Student: The target is UPF0225 protein Snas_3208 from Actinomycetes: MSPALTDCPCGSGDGFDACCGRLHAGGNAATAEALMRSRYSAFATGDAAYLLRTWHASTRPRRLDLDAATTWTRLEIVAVSEGSLFHREGTVTFAAHHVRGGRVGVQRETSRFVREADQWFYVDGVG

The starting nanobody is: QVQLVESGGGLVQAGGSLRLSCAASGRTSKNFGTGWYRQAPGKQRELVAAIGFMGMMFYGDFVKGRFTISRGNAKNTVYLQMNSLSVEDTAVYYCAASNTRRRRDGFYLAKRYTYWGQGTQVTVSS

Backbone model:
Amino acid sequence: MSPALTDCPCGSGDGFDACCGRLHAGGNAATAEALMRSRYSAFATGDAAYLLRTWHASTRPRRLDLDAATTWTRLEIVAVSEGSLFHREGTVTFAAHHVRGGRVGVQRETSRFVREADQWFYVDGVG
Amino acid sequence: QVQLVESGGGLVQAGGSLRLSCAASGRTSKNFGTGWYRQAPGKQRELVAAIGFMGMMFYGDFVKGRFTISRGNAKNTVYLQMNSLSVEDTAVYYCAASNTRRRRDGFYLAKRYTYWGQGTQVTVSS
């Protein structure tokens, strides 16, 4: 038994526990990009509770199920606008790659984030 | 422009199953949310199931685990597997897809959907 650290699904190059796993366990994301990466990892690991907890209340669904038939394989960060420690808003444009039923696909979004009480929240997609 | 075509409706005995399909054509965004709504005579249209960005799913309360929404292997198709059907499930079932504009409420709300199919009849006999 050698529990090798699993690479973080977000593609940072770090192990999950040292990367998005810290945020899933209760740490705060310092930037909108860090939050977006952690939410991608939550999709990849099926953690709907984390997605709801990091969703801004103005747009949060009452409940959420995730599609277990989709395997998320790669996250590409295309662009970031604001979203740093000194901002209250930010956007992240990304491409999320997947396999479903043996076929590859890509989902792209520009996600909007806001920071309230020193925590970043996902709001919605803007493009 | 997106066109949605439903299929798979028909007559089925109570306790039976049906699988509805929704095929989208035209310029679809990979970010489109897709949902199934139904309308029985004299009733308002109600949400059955929705599947959104990155496979997020939401079901109407009356579904009670009997129905499952899924995307097909081809990205432009969405299915509704309906099991344990009862006469109360008799309705016209509509496929709907969200527009790509930003929304402030949940992905399953009907006002989010811009494109609607013509509907497929499901009739459950006792």
């Amino acid at each position: 038994m050698s529990p090798a650290l699993t690479d973080c699904p977000c593609g940072s190059g770090d192990g999950f526990d040292a990367c998005c796993g810290r945020l899933h366990a209760g740490g705060n994301a310092a930037t909108a990009e860090a939050l977006m990466r952690s939410r991608y990892s939550a999709f990849a690991t099926g953690d709907a509770a984390y997605l709801l907890r990091t969703w801004h209340a103005s747009t949060r669904p009452r409940r959420l199920d995730l599609d277990a038939a989709t395997t998320w394989t790669r996250l590409e960060i295309v662009a970031v606008s604001e979203g740093s420690l000194f901002h209250r808003e930010g956007t992240v444009t990304f491409a999320a790659h997947h396999v479903r039923g043996g076929r590859v696909g890509v989902q792209r979004e520009t996600s909007r984030f806001v920071r309230e009480a020193d925590q970043w929240f996902y709001v919605d997609g803007v493009g | 422009q997106v066109q949605l075509v439903e299929s798979g409706g028909g007559l089925v005995q109570a306790g039976g199953s049906l699988r509805l399909s929704c095929a989208a054509s035209g310029r679809t965004s990979k970010n489109f949310g897709t949902g199934w709504y139904r309308q029985a005579p004299g009733k308002q249209r109600e949400l059955v199931a929705a599947i959104g960005f990155m496979g997020m799913m939401f079901y109407g309360d009356f579904v009670k685990g009997r129905f499952t929404i899924s995307r097909g292997n081809a990205k432009n198709t969405v299915y509704l597997q309906m099991n344990s059907l009862s006469v109360e499930d008799t309705a016209v079932y509509y496929c709907a897809a969200s527009n790509t504009r930003r929304r402030r409420d949940g992905f399953y709300l009907a006002k989010r959907y811009t494109y609607w199919g013509q509907g497929t009849q499901v009739t459950v006999s006792s």

Tutor: All structures and binding changes here are computational predictions, not measurements.

Student: What does the binder mutation Met54Ile do to binding?

Tutor: Predicted binding falls, so Met54 stays. It nestles among target Tyr40, Phe43, Trp72, Phe94 and Ala96, while its backbone hydrogen-bonds to target Gln107. Flexible methionine may fit this aromatic pocket better than branched isoleucine, though the variant cannot be placed reliably.

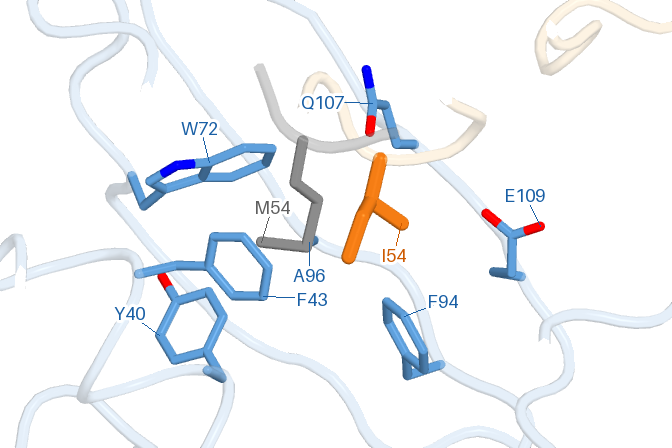
Met54Ile near target Tyr40, Phe43 and Trp72, with the old side chain gray, the new orange and target residues blue. In every panel, a dashed line is a polar contact in that particular model; a bond that most other predictions lack is treated as absent in the text.

Student: Is Phe53Pro tighter or looser than the working design?

Tutor: Looser, by prediction, and it is dropped. Binder Phe53 rests against target Phe94, Gln107 and Glu109. Losing that ring may cost useful contact, but the variant's pose is uncertain.

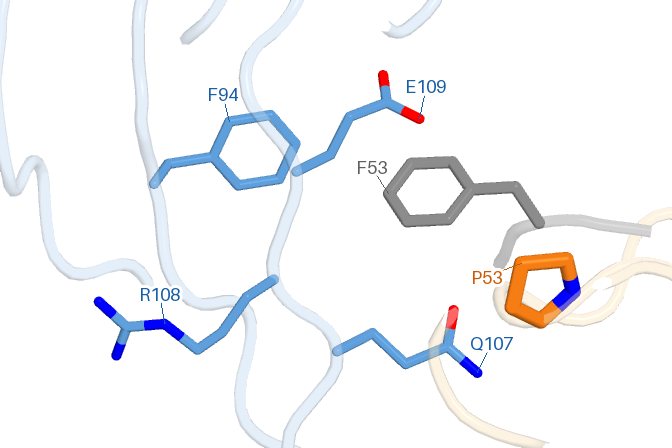
Phe53Pro laid onto the earlier pose, near target Phe94, Gln107 and Glu109.

Student: True or false: Gly55Asn weakens binding.

Tutor: False; predicted binding strengthens, and Asn55 is kept. Glycine makes a backbone hydrogen bond with target Asp67. Asparagine lies against that residue and hydrogen-bonds to target Thr70 and Gln107, so its amide seems suited to this polar patch. Binder Arg103 also gains a salt bridge to target Glu109.

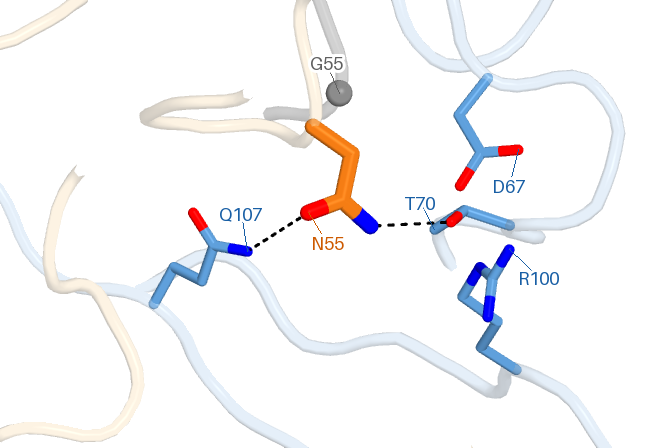
Gly55Asn near target Asp67, Thr70 and Gln107.

Student: What is the consequence of Arg101Ser?

Tutor: Predicted binding is about the same, so Arg101 stays. Arginine only grazes target Arg108, Gly125 and Gly127, and serine just the last, suggesting neither contributes much.

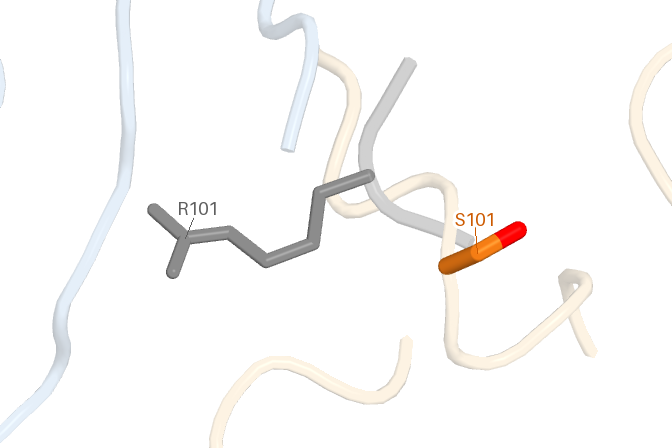
Arg101Ser, with the old binder laid onto the new pose.

Student: With Asn55 present, is Phe53Pro tighter or looser?

Tutor: Neither; modelled affinity roughly matches the working design, which stands. Proline keeps the contact with target Glu109 but loses target Phe94. Binder Asn55 gains a hydrogen bond to target Asp67 while binder Arg103 loses its salt bridge, so the changes may cancel.

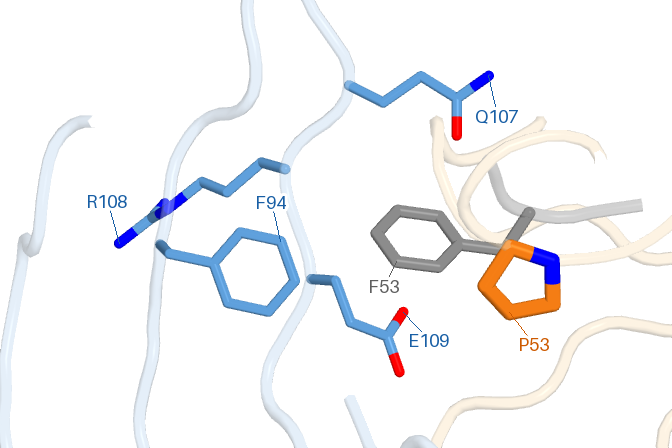
Phe53Pro near target Phe94 and Glu109.

Student: True or false: Phe53Tyr with Tyr108Ser weakens binding.

Tutor: True, as predicted, and both are dropped. Beforehand, binder Phe53 meets target Phe94 and Glu109, while binder Tyr108 has no lasting contact. The variant has no dependable pose, and this round cannot separate the mutations.

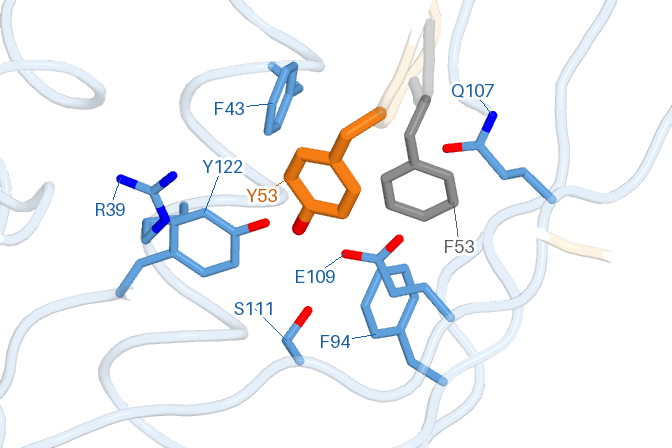
Phe53Tyr near target Phe94, Glu109 and Tyr122.

Student: How does Phe58Val affect binding?

Tutor: Predicted binding improves, and Val58 joins the working design. Both side chains touch target Pro61. Elsewhere, binder Tyr108 gains hydrogen bonds to the backbone of target Thr59 and Arg60, and binder Asp105's backbone bonds to target Asp124, although bonds to target Arg63 and Glu109 are lost. The smaller valine may let the binder settle differently against the target's Pro61 loop.

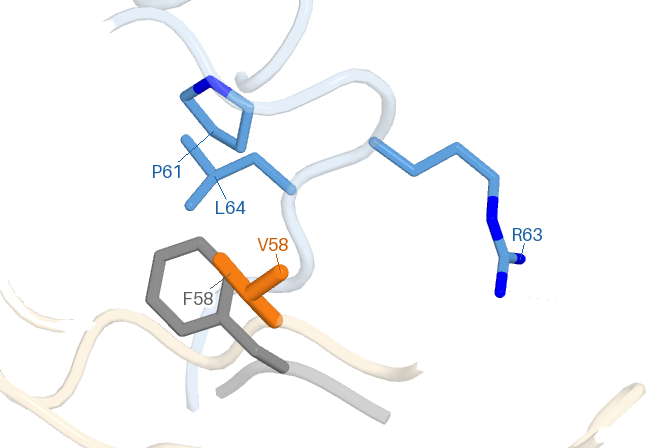
Phe58Val near target Pro61, Arg63 and Leu64.

Student: Does Arg103Trp bind more tightly or more loosely?

Tutor: Neither, by prediction, so Arg103 remains. Arginine skims target Asp124, Gly125 and Val126, whereas tryptophan leans on that valine. The added hydrophobic contact apparently buys little.

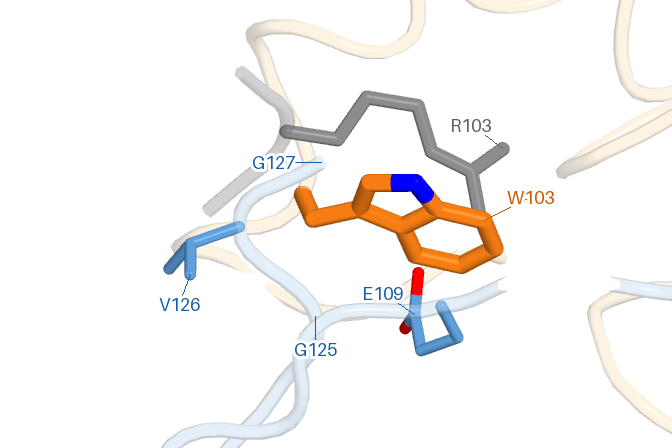
Arg103Trp near target Gly125, Val126 and Gly127.

Student: True or false: Tyr108Ser alone weakens binding.

Tutor: True; computed binding weakens, so Tyr108 stays. It now lies along target Thr59, Arg60 and Pro61, hydrogen-bonding to the backbone of the first two. Serine makes no stable contact, probably because it is too short to reach.

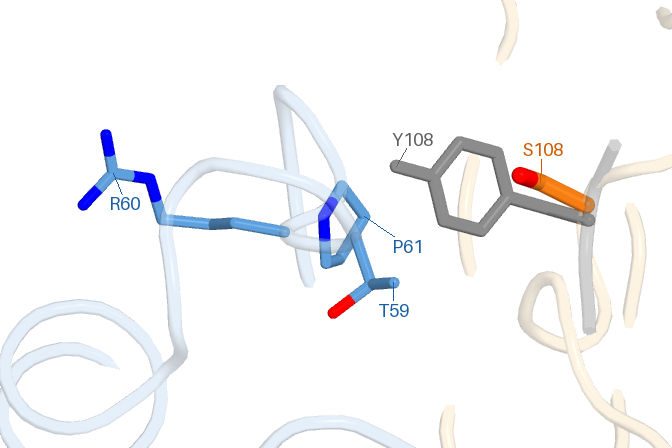
Tyr108Ser near target Thr59, Arg60 and Pro61.

Student: What follows from Asn55Gly with Asp105Asn?

Tutor: Reduced predicted binding, so neither is kept. Glycine trades asparagine's hydrogen bonds with target Asp67 and Thr70 for a backbone bond to the former. Binder residue 105 escapes the like charge of target Asp124 but loses its bond there, touching target Thr59 instead. The earlier Gly55Asn result suggests the reversal hurts; Asp105Asn's own effect is unknown.

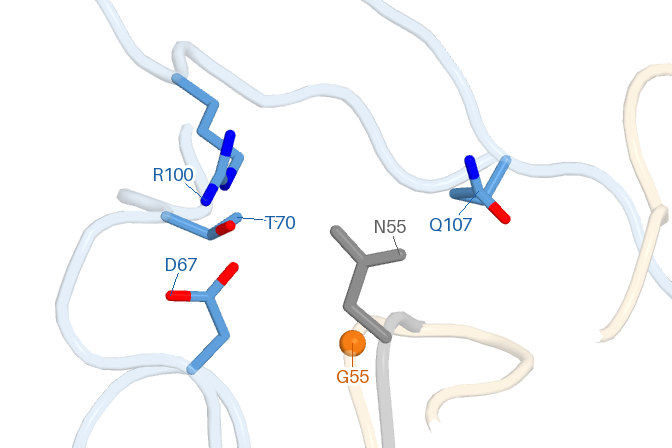
Asn55Gly near target Asp67, Thr70 and Gln107.

Student: Is Val58Ala tighter or looser?

Tutor: It is modelled as looser, and Val58 stays. Alanine loses the contact with target Pro61 and merely brushes target Arg63. Since valine also beats phenylalanine, an intermediate size seems to fit best.

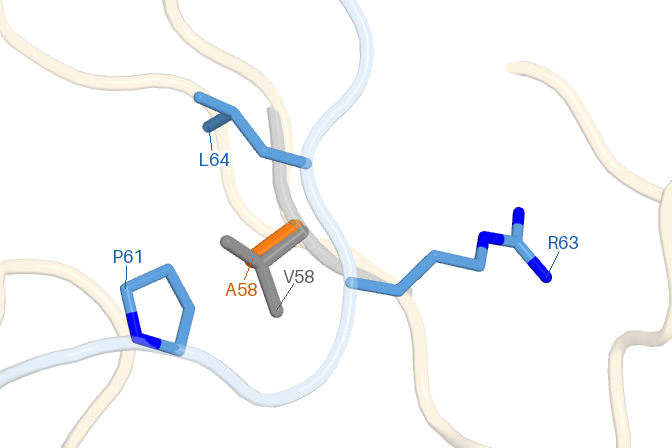
Val58Ala near target Pro61 and Arg63.

Student: True or false: Arg104Lys weakens binding.

Tutor: False; predicted binding hardly shifts, and the working design stands. Arginine touches target Val126 but sits near the positive target Arg112. Lysine, still positive, only grazes target Thr59 and Asp124. Reduced repulsion may offset lost contact.

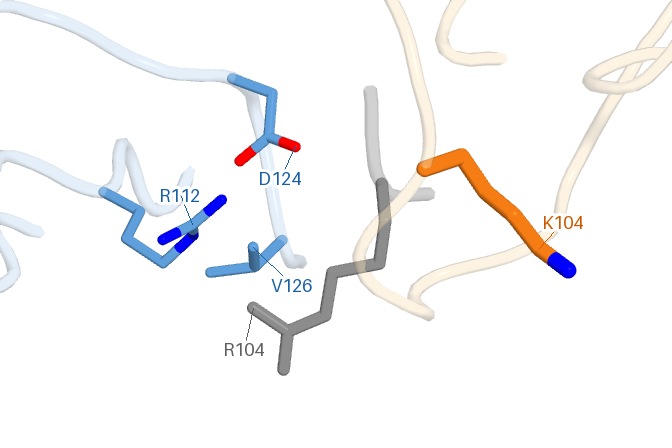
Arg104Lys near target Arg112, Asp124 and Val126.

Student: What does Phe53Pro do with both Asn55 and Val58 present?

Tutor: It enhances predicted binding and is kept. Phenylalanine contacts target Phe94, Glu109 and Tyr122, while proline retains only Glu109, and binder Asp105 loses its bond to target Asp124. These contacts do not explain the gain. Only Phe58Val separates this round from the neutral attempt, so proline's effect appears to depend on the surrounding sequence.

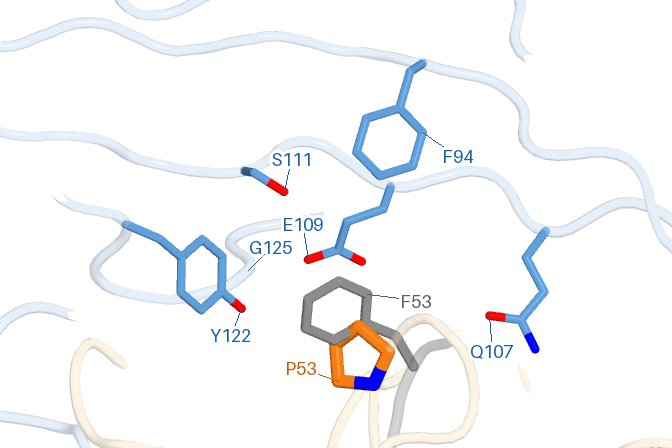
Phe53Pro near target Phe94, Glu109 and Tyr122.

Student: True or false: Asp105Lys with Phe107Ile weakens binding.

Tutor: True; predicted binding is far weaker, and both are dropped. Binder Lys105 engages target Thr59 and Asp124 more closely than aspartate does, but Ile107 loses phenylalanine's contact with target Trp55. Binder Tyr108 also loses part of its hold on target Arg60 and Pro61. Lost aromatic contact is a plausible cause, though neither mutation is tested alone.

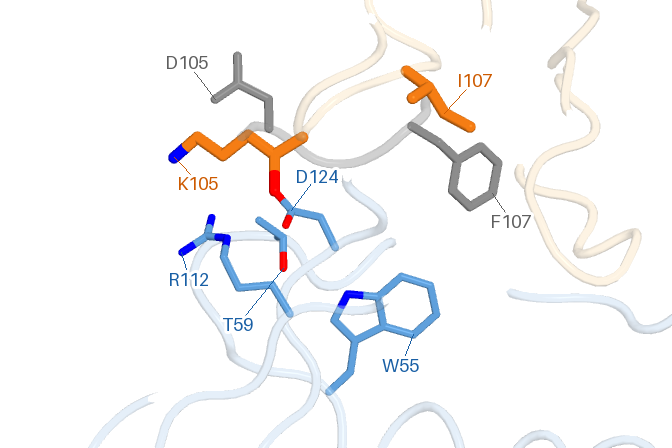
Asp105Lys and Phe107Ile near target Trp55, Thr59 and Asp124.

Student: How would you summarise Thr100Val?

Tutor: Greatly reduced predicted binding, so Thr100 stays. Threonine only brushes target Val126 and Gly127, and valine has no persistent contact. Yet the pose shifts, and binder Tyr108 loses its hydrogen bonds to the target backbone. Valine swaps a hydroxyl for a methyl, so that hydroxyl may help shape the binder's CDR3 loop.

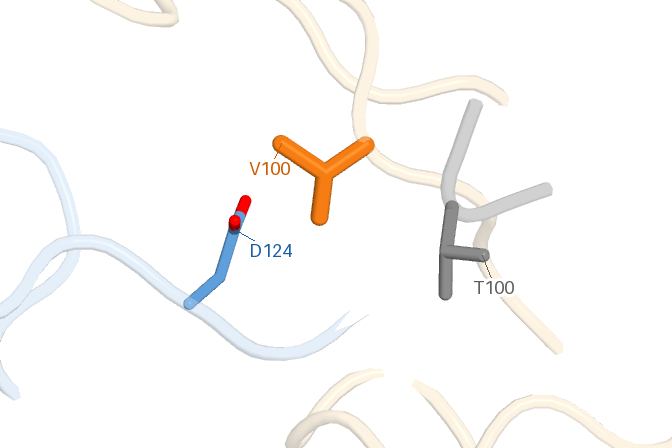
Thr100Val near target Asp124, with the old binder laid onto the new pose.

Student: Is Phe32Lys with Arg104Tyr tighter or looser?

Tutor: Tighter, by prediction, and both are kept. Binder Phe32 rests on target Gly125, whereas Lys32 hydrogen-bonds to the backbone of target Gly127. Binder Tyr104 keeps arginine's contact with target Arg112 without the like charge. Either the new bond or relieved repulsion could help, and the credit cannot be divided.

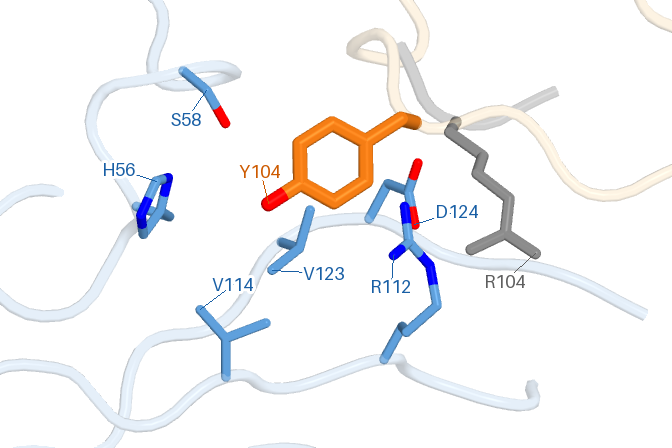
Arg104Tyr near target Arg112, Val114 and Asp124.

Student: True or false: Tyr104Phe weakens binding.

Tutor: True in the model, so Tyr104 stays. Phenylalanine loses the contact with target Arg112 and only skims target Asp124. Tyrosine's hydroxyl may help position the ring, although no hydrogen bond to the target is evident.

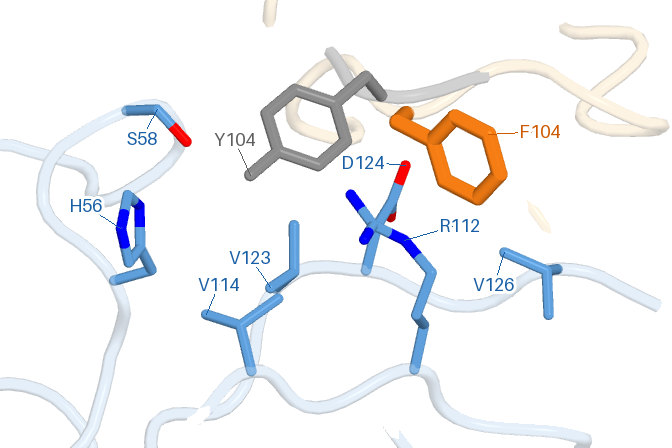
Tyr104Phe near target Arg112 and Asp124.

Student: Which design is best overall?

Tutor: The one carrying Phe32Lys, Phe53Pro, Gly55Asn, Phe58Val and Arg104Tyr. It is predicted to bind far better than the start, with a confidently modelled interface: QVQLVESGGGLVQAGGSLRLSCAASGRTSKNKGTGWYRQAPGKQRELVAAIGPMNMMVYGDFVKGRFTISRGNAKNTVYLQMNSLSVEDTAVYYCAASNTRRRYDGFYLAKRYTYWGQGTQVTVSS

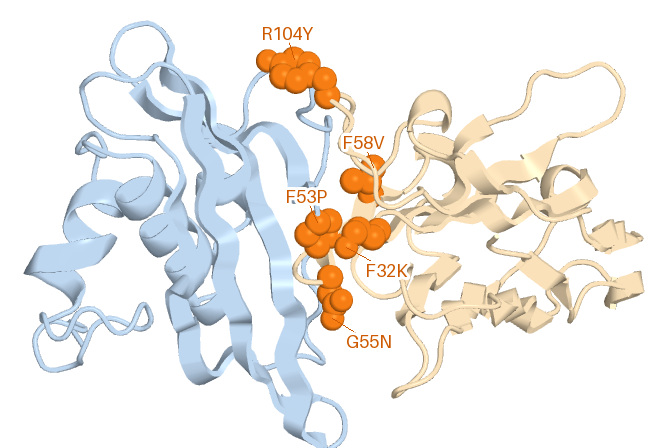
The final complex, with the target pale blue, the binder pale orange and side chains that differ from the start as orange spheres.

Student: What does this target want from a binder?

Tutor: The predictions favor a CDR2 loop with flexible, hydrophobic Met54 in the target's aromatic pocket. Binder Met56 lies against target Phe43, Trp55, Leu64 and Tyr122, and binder Met57 pairs backbones with target Asp65, though neither is varied. Binder position 55 suits an amide that reaches target Asp67, Thr70 and Gln107, and position 58 a medium hydrophobic side chain against target Pro61. Binder Pro53 helps only once Asn55 and Val58 are present.

In CDR3, they favor Tyr108 along the backbone of target Thr59 and Arg60, Tyr104 against target Arg112, threonine at 100 and probably an aromatic ring at 107 against target Trp55. Binder Lys32 reaches the target's chain end, but its separate value is untested.

They disfavor isoleucine at binder position 54, alanine at 58, serine at 108 and removing the hydroxyl at 100 or 104. As binder Thr100 shows, slight contact with the target does not make a residue safe to change.